The target is a TRASH domain-containing protein from an unclassified member of the Chloroflexota. Its sequence, which may represent a single domain, is: MKRKSAARLVTDPVCKMELHADEAAATLKFNGRQYYFCHTACLHLFEADPLAYVDDTQSEGKGRSRVANG

The site comprises a helical face (A41, C42, H44, L45, A48, A52 and Y53), strand residues K16 and M17, and loop residues V14, C15, C38, H39 and D49. The starting design is an 80-residue helical minibinder: SLMRQIRVARTHRDILREFARNGSPQARRIIRAIIRALRRQGLNDAARRIARLLRENRELPRSVFEEMIRVLEETLARLN

Predicted starting complex, target first:
């Protein structure tokens, strides 16, 4: 059986790429919220001006499903 | 604002410098994000010039990144 990620779908707030949270190349917690990035360059852009990106995305990642405990 | 325009142009120039040195398979997608950020700050000439470079080049060799960097260096010079 393929190992399948149960991680939720999130959107990189910088490049707007959709990715599963466990596929993120980098992550950052900012102002109490977890952000996921497809590339470390997107993390760097976010770090340089987080307020430009924070009101824009990641809403699809909250509250949907949980990883099933096995 | 002028300070946000300078910060945005400088940050994106620095990211493009990293791509010129190291490359990236996501470079095209990230450059599209850069273009959107420049437009959001009203730096439309810079955004148009970078979008043209992205469109005209199937591959992004170092020389194309250097041209994009030059666009942002010229933009920074005008903002000062």
């Amino acid at each position: 059986m393929k190992r399948k990620s149960a991680a939720r779908l999130v959107t990189d707030p910088v490049c707007k790429m959709e990715l599963h949270a466990d596929e993120a190349a980098a992550t950052l917690k900012f102002n109490g919220r977890q952000y996921y990035f497809c590339h470390t360059a997107c993390l760097h852009l976010f770090e340089a001006d987080p307020l430009a990106y924070v009101d824009d995305t990641q809403s699809e990642g909250k509250g949907r499903s949980r990883v099933a405990n096995g | 604002s002028l300070m946000r325009q300078i910060r945005v142009a400088r940050t994106h120039r620095d990211i493009l410098r990293e791509f010129a040195r190291n490359g990236s398979p996501q470079a095209r997608r990230i450059i599209r994000a850069i273009i959107r950020a420049l437009r959001r700050q009203g730096l439309n000439d810079a955004a148009r010039r970078i979008a043209r470079l992205l469109r005209e080049n199937r591959e992004l060799p170092r020389s194309v990144f250097e041209e994009m960097i030059r666009v942002l260096e010229e933009t920074l010079a005008r903002l000062n």

Its first two helices lie against this site. All structures and binding effects here are computed rather than measured, and may be mistaken. Below, numbered positions belong to the binder, and lettered residues such as L45 to the target.

The first round combines R to K at position 4, E to Y at position 18 and I to V at position 34. The arginine forms a salt bridge with target D49, the isoleucine rests on L45, and the glutamate has no lasting contact. The predicted effect on binding is unfavorable. No reliable pose emerges, so blame cannot be assigned, and the starting design remains the running best.

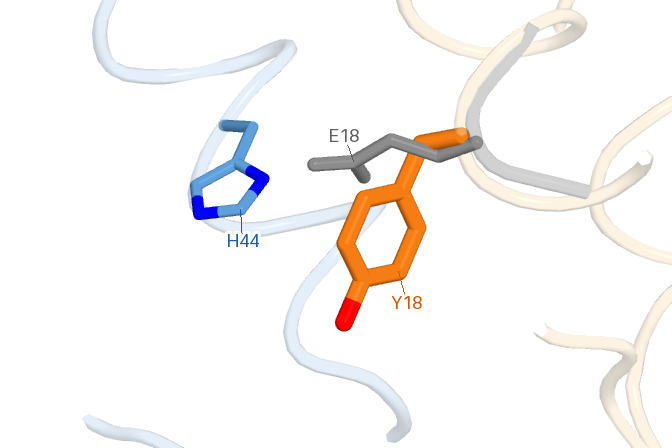
E to Y at position 18, overlaid on the earlier pose near target H44, with the old side chain gray, the new one orange and target residues blue. Throughout, dashed lines are the polar contacts of just the one model drawn; a bond that most other predictions lack is treated as absent in the text.

Round two makes A to V at position 9, L to I at position 53 and F to Y at position 65, none of which holds a target contact. It would seem that these mutations leave predicted affinity far higher, and they are carried forward. The new residues also stay off the target, but positions 4 and 41 gain packing and a hydrogen bond, respectively, with D49, and position 7 meets A48, while position 15 leaves H44. Together they may adjust how the helices sit.

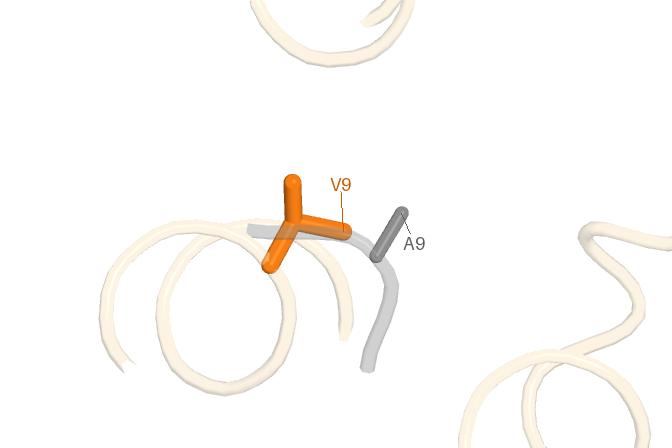
A to V at position 9, with no target residue near enough to draw.

Round three pairs Q to G at position 26, which grazes target C38 and H39, with R to E at position 40, which lies against A52. Introduced into the binder, the pair gives a severely compromised predicted affinity. No dependable pose is found. Glycine may loosen the helix, and glutamate may be repelled by D49.

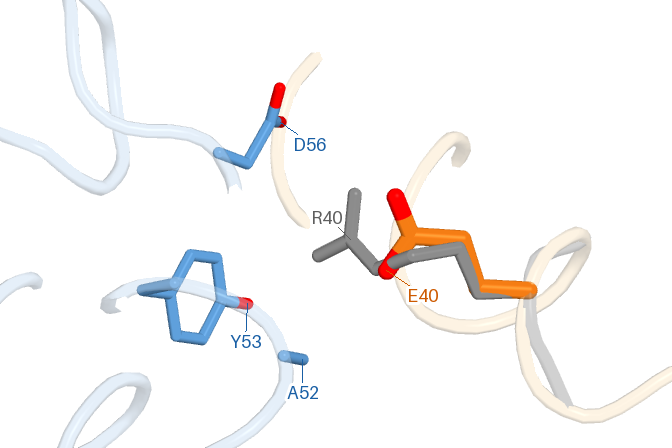
R to E at position 40, overlaid on the earlier pose beside target A52, Y53 and D56.

Round four brings V to I at position 8, Q to S at position 26 and R to W at position 29. The valine brushes target A48 and D49, the glutamine brushes C38 and H39, and the arginine covers C15 and M17. Due to these mutations, the modelled interaction is undermined. Isoleucine presses on D49, serine skims M17 and C38, and tryptophan adds K16, but positions 4, 7 and 11 lose packing around A48 and D49. Added bulk may unseat the first helix.

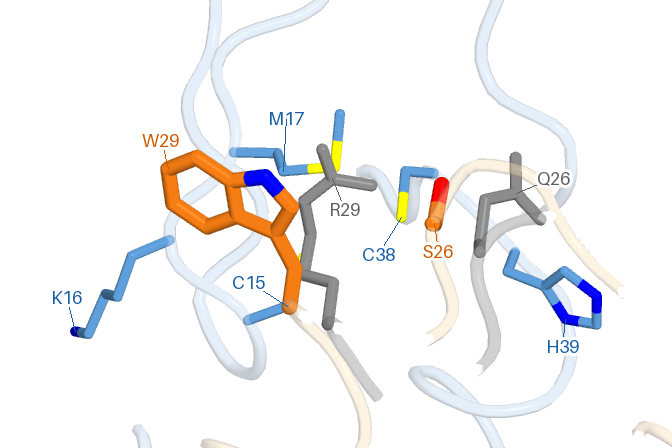
R to W at position 29 and Q to S at position 26, with target C15, K16, M17, C38 and H39.

Round five tries V to F at position 8, lightly touching target A48 and D49, and R to L at position 36, hydrogen-bonded to the V14 backbone. The computed effect is strongly unfavorable. Phenylalanine reaches L45 and A48, leucine makes no stable contact, and positions 4 and 7 lose their hold. Again, a larger residue at position 8 may be wedging the helix away.

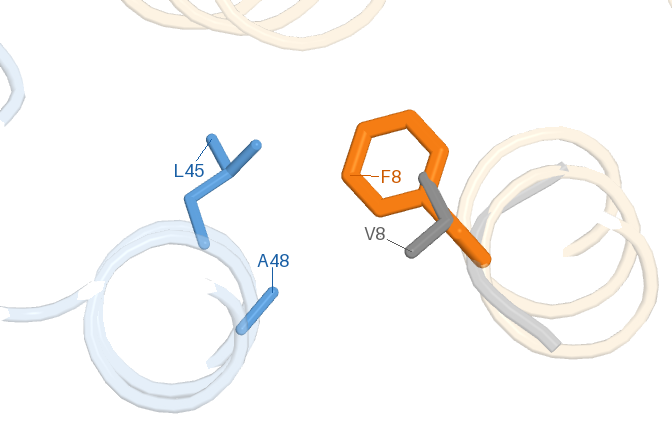
V to F at position 8 beside target L45 and A48, with the old binder overlaid on the new pose.

Round six makes R to K at position 7, I to W at position 15 and R to K at position 29. These contact, respectively, target A48 (including a backbone hydrogen bond), A41 and L45, and C15 and M17. Predicted affinity appears to end up far lower. Tryptophan spreads over H39, T40, A41 and H44, hydrogen-bonding to the last, but positions 15 and 34 both leave L45. The lysines give up A48 and C15. The new contacts probably cannot repay these losses.

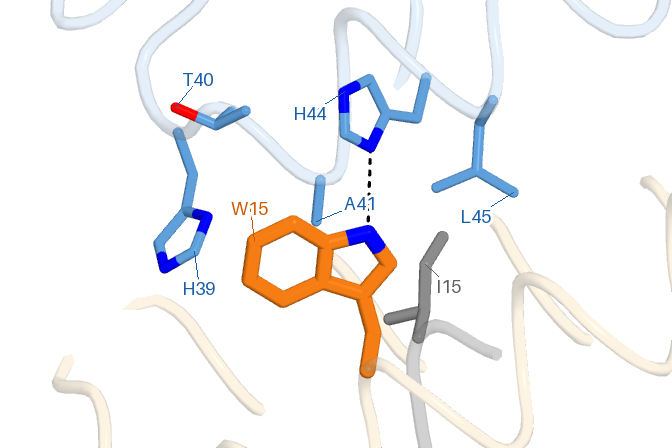
I to W at position 15, with target H39, T40, A41, H44 and L45.

Round seven combines D to N at position 14 with G to P at loop position 23, neither in steady contact with the target. Introduced together, they improve predicted affinity and join the running best. Contacts offer no explanation, since neither new residue engages the target, though proline might stiffen the loop.

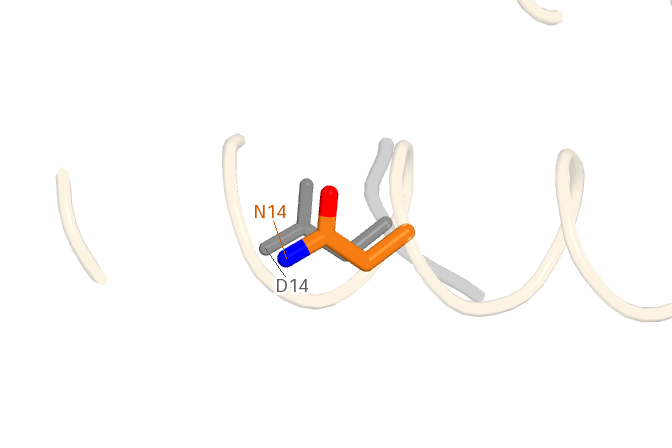
D to N at position 14, with no target residue within drawing range.

Round eight tests F to M at position 19, Q to H at position 26 and R to E at position 40. The phenylalanine rests on target H39, the glutamine skims M17, C38 and H39, and the arginine meets A52. With these mutations, the modelled interaction is weakened. The pose shifts, methionine moves to A41, histidine lies on M17 and C38, and positions 4 and 7 lose contacts. Glutamate sits near the like-charged D49, a plausible penalty.

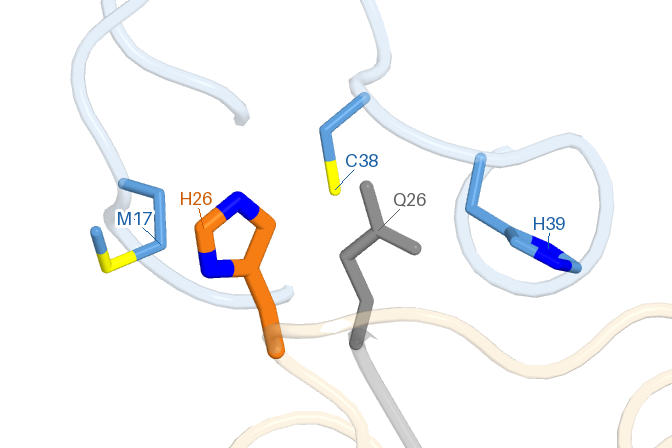
Q to H at position 26, with target M17, C38 and H39.

Round nine makes only F to D at position 19, replacing the ring against target H39. The predicted effect is strongly unfavorable. Aspartate scarcely reaches H39 and A41, and the binder shifts, gaining hydrogen bonds from position 18 to T40 and H44 but losing its grip at positions 4 and 7. The ring likely helps fix the pose in a way that a short, charged side chain cannot.

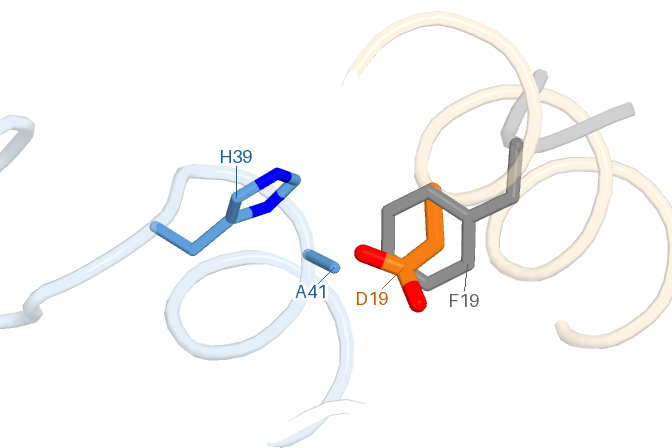
F to D at position 19, with target H39 and A41.

Round ten makes H to I at position 12, which lies on target L45. It would seem that this leaves computed affinity higher, and the mutation is kept. Isoleucine retains L45, position 11 now reaches it too, and position 33 gains C15. Replacing the polar ring may let the helices settle more closely.

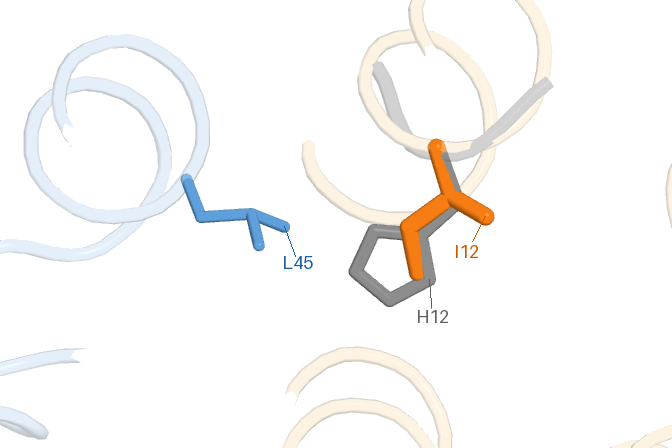
H to I at position 12, beside target L45.

Round eleven combines T to V at position 11, R to N at position 36 and R to V at position 40. The threonine touches target H44, L45 and A48, the first arginine bonds to the V14 backbone, and the second meets A52 and bonds to Y53. The set gives a roughly conserved predicted affinity and is not adopted. Valine 11 keeps the same partners, asparagine disengages, and valine 40 just brushes D49 and A52. Both arginine hydrogen bonds seem dispensable.

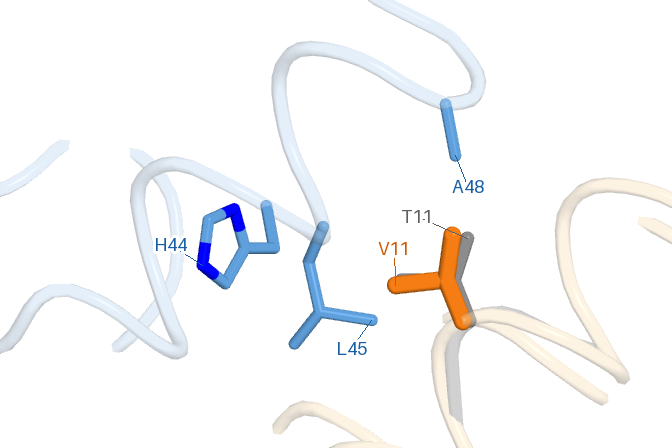
T to V at position 11, with target H44, L45 and A48.

Round twelve pairs I to A at position 12, on target L45, with R to K at position 36, bonded to V14. The modelled interaction is essentially undisturbed, and the running best stands. Neither replacement holds a contact, and positions 11 and 33 lose A48 and C15. The earlier gain may therefore owe more to removing histidine than to adding isoleucine.

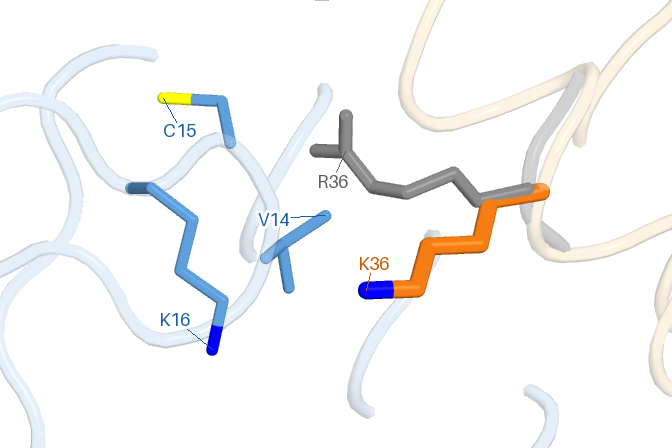
R to K at position 36, with target V14, C15 and K16.

Round thirteen makes R to L at position 29, over target C15 and M17, and I to M at position 30, against H39, A41 and C42. The predicted effect is unfavorable. Leucine keeps both partners, methionine trades H39 for C15, and position 34 loses L45. Shape may matter more here than hydrophobicity alone, though neither mutation is isolated.

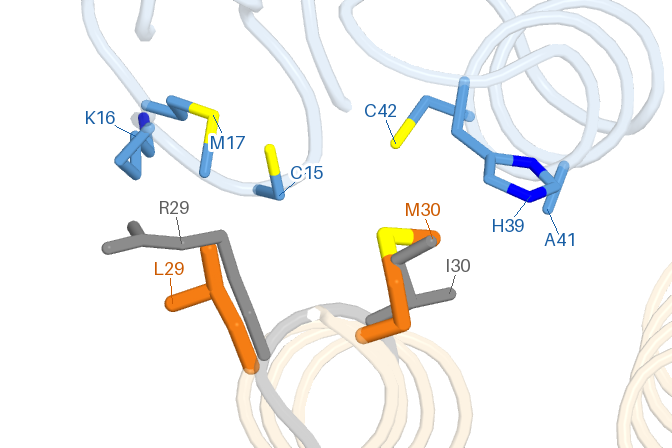
I to M at position 30 and R to L at position 29, with target C15, K16, M17, H39, A41 and C42.

Round fourteen makes A to K at position 37, which grazes target Y53. This appears to leave predicted affinity lower. Lysine lies against D49 and Y53 and forms a salt bridge with D49, but position 40 loses A52. Crowding, or the cost of burying a charge, may outweigh the new pairing.

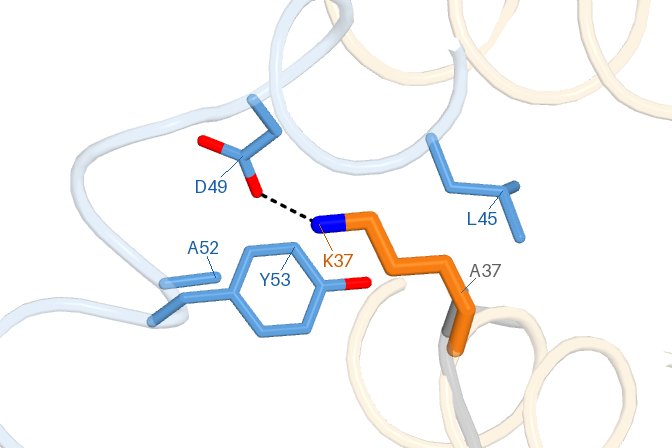
A to K at position 37, with target L45, D49, A52 and Y53.

Round fifteen combines I to Q at position 12, on target L45, with I back to L at position 53, off the interface. Introduced together, they roughly conserve predicted affinity and are not kept. Glutamine only skims L45, and position 33 loses C15. Position 12 again looks tolerant, and isoleucine 53 seems unnecessary for the earlier gain.

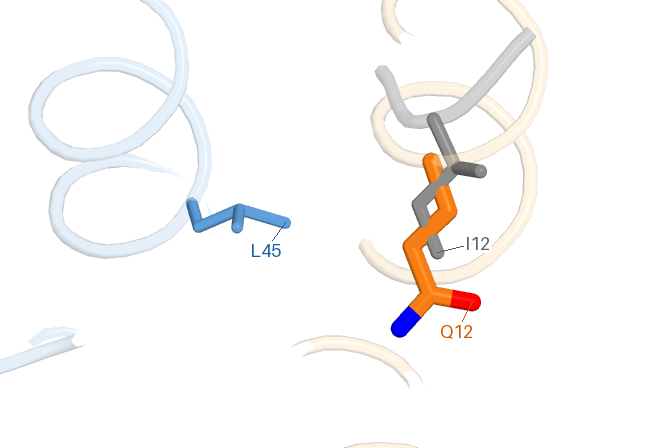
I to Q at position 12, beside target L45.

Round sixteen makes R to K at position 4, against target D49, and Q to L at position 26, against H39. The modelled interaction is about unchanged, and the running best stays. Lysine forms a salt bridge with D49, and leucine adds M17 and C38, suggesting that extra contacts at these edges count for little.

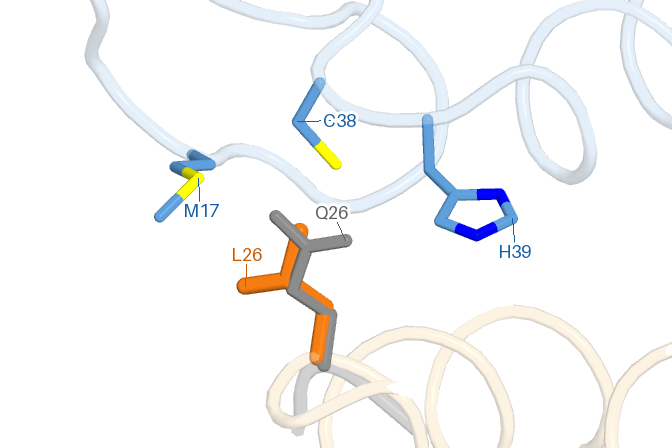
Q to L at position 26, with target M17, C38 and H39.

The overall best is the design from round ten, predicted to bind far better than the start, with a confidently modelled interface. It carries valine 9, isoleucine 12, asparagine 14, proline 23, isoleucine 53 and tyrosine 65: SLMRQIRVVRTIRNILREFARNPSPQARRIIRAIIRALRRQGLNDAARRIARILRENRELPRSVYEEMIRVLEETLARLN

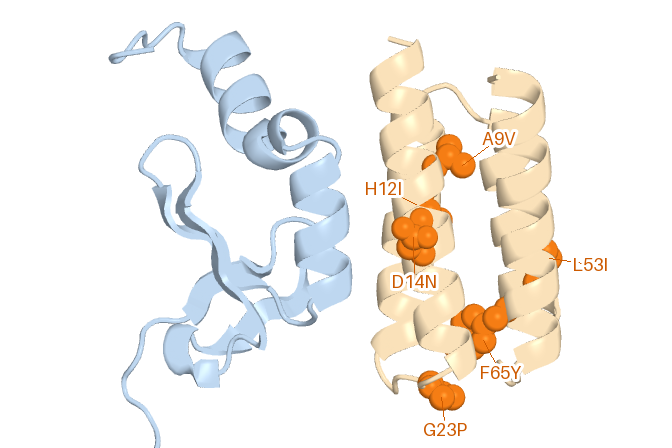
The final complex, with the target pale blue, the binder pale orange and side chains that differ from the start as orange spheres.

For this target, the predictions favor compact nonpolar side chains over A41, C42 and L45, supplied by isoleucines at positions 15, 30 and 34, with phenylalanine 19 against H39. Arginine 7 at A48 and arginine 29 across C15 and M17 appear worth keeping, though they and these three isoleucines were changed only in combination. Position 4 accepts either arginine or lysine near D49, and positions 12 and 36 tolerate several replacements. The predictions disfavor bulk at positions 8 and 15, histidine at 12, aspartate at 19, lysine at 37 and glutamate at 40. They also reward attention to residues off the interface, where the largest computed gain arises.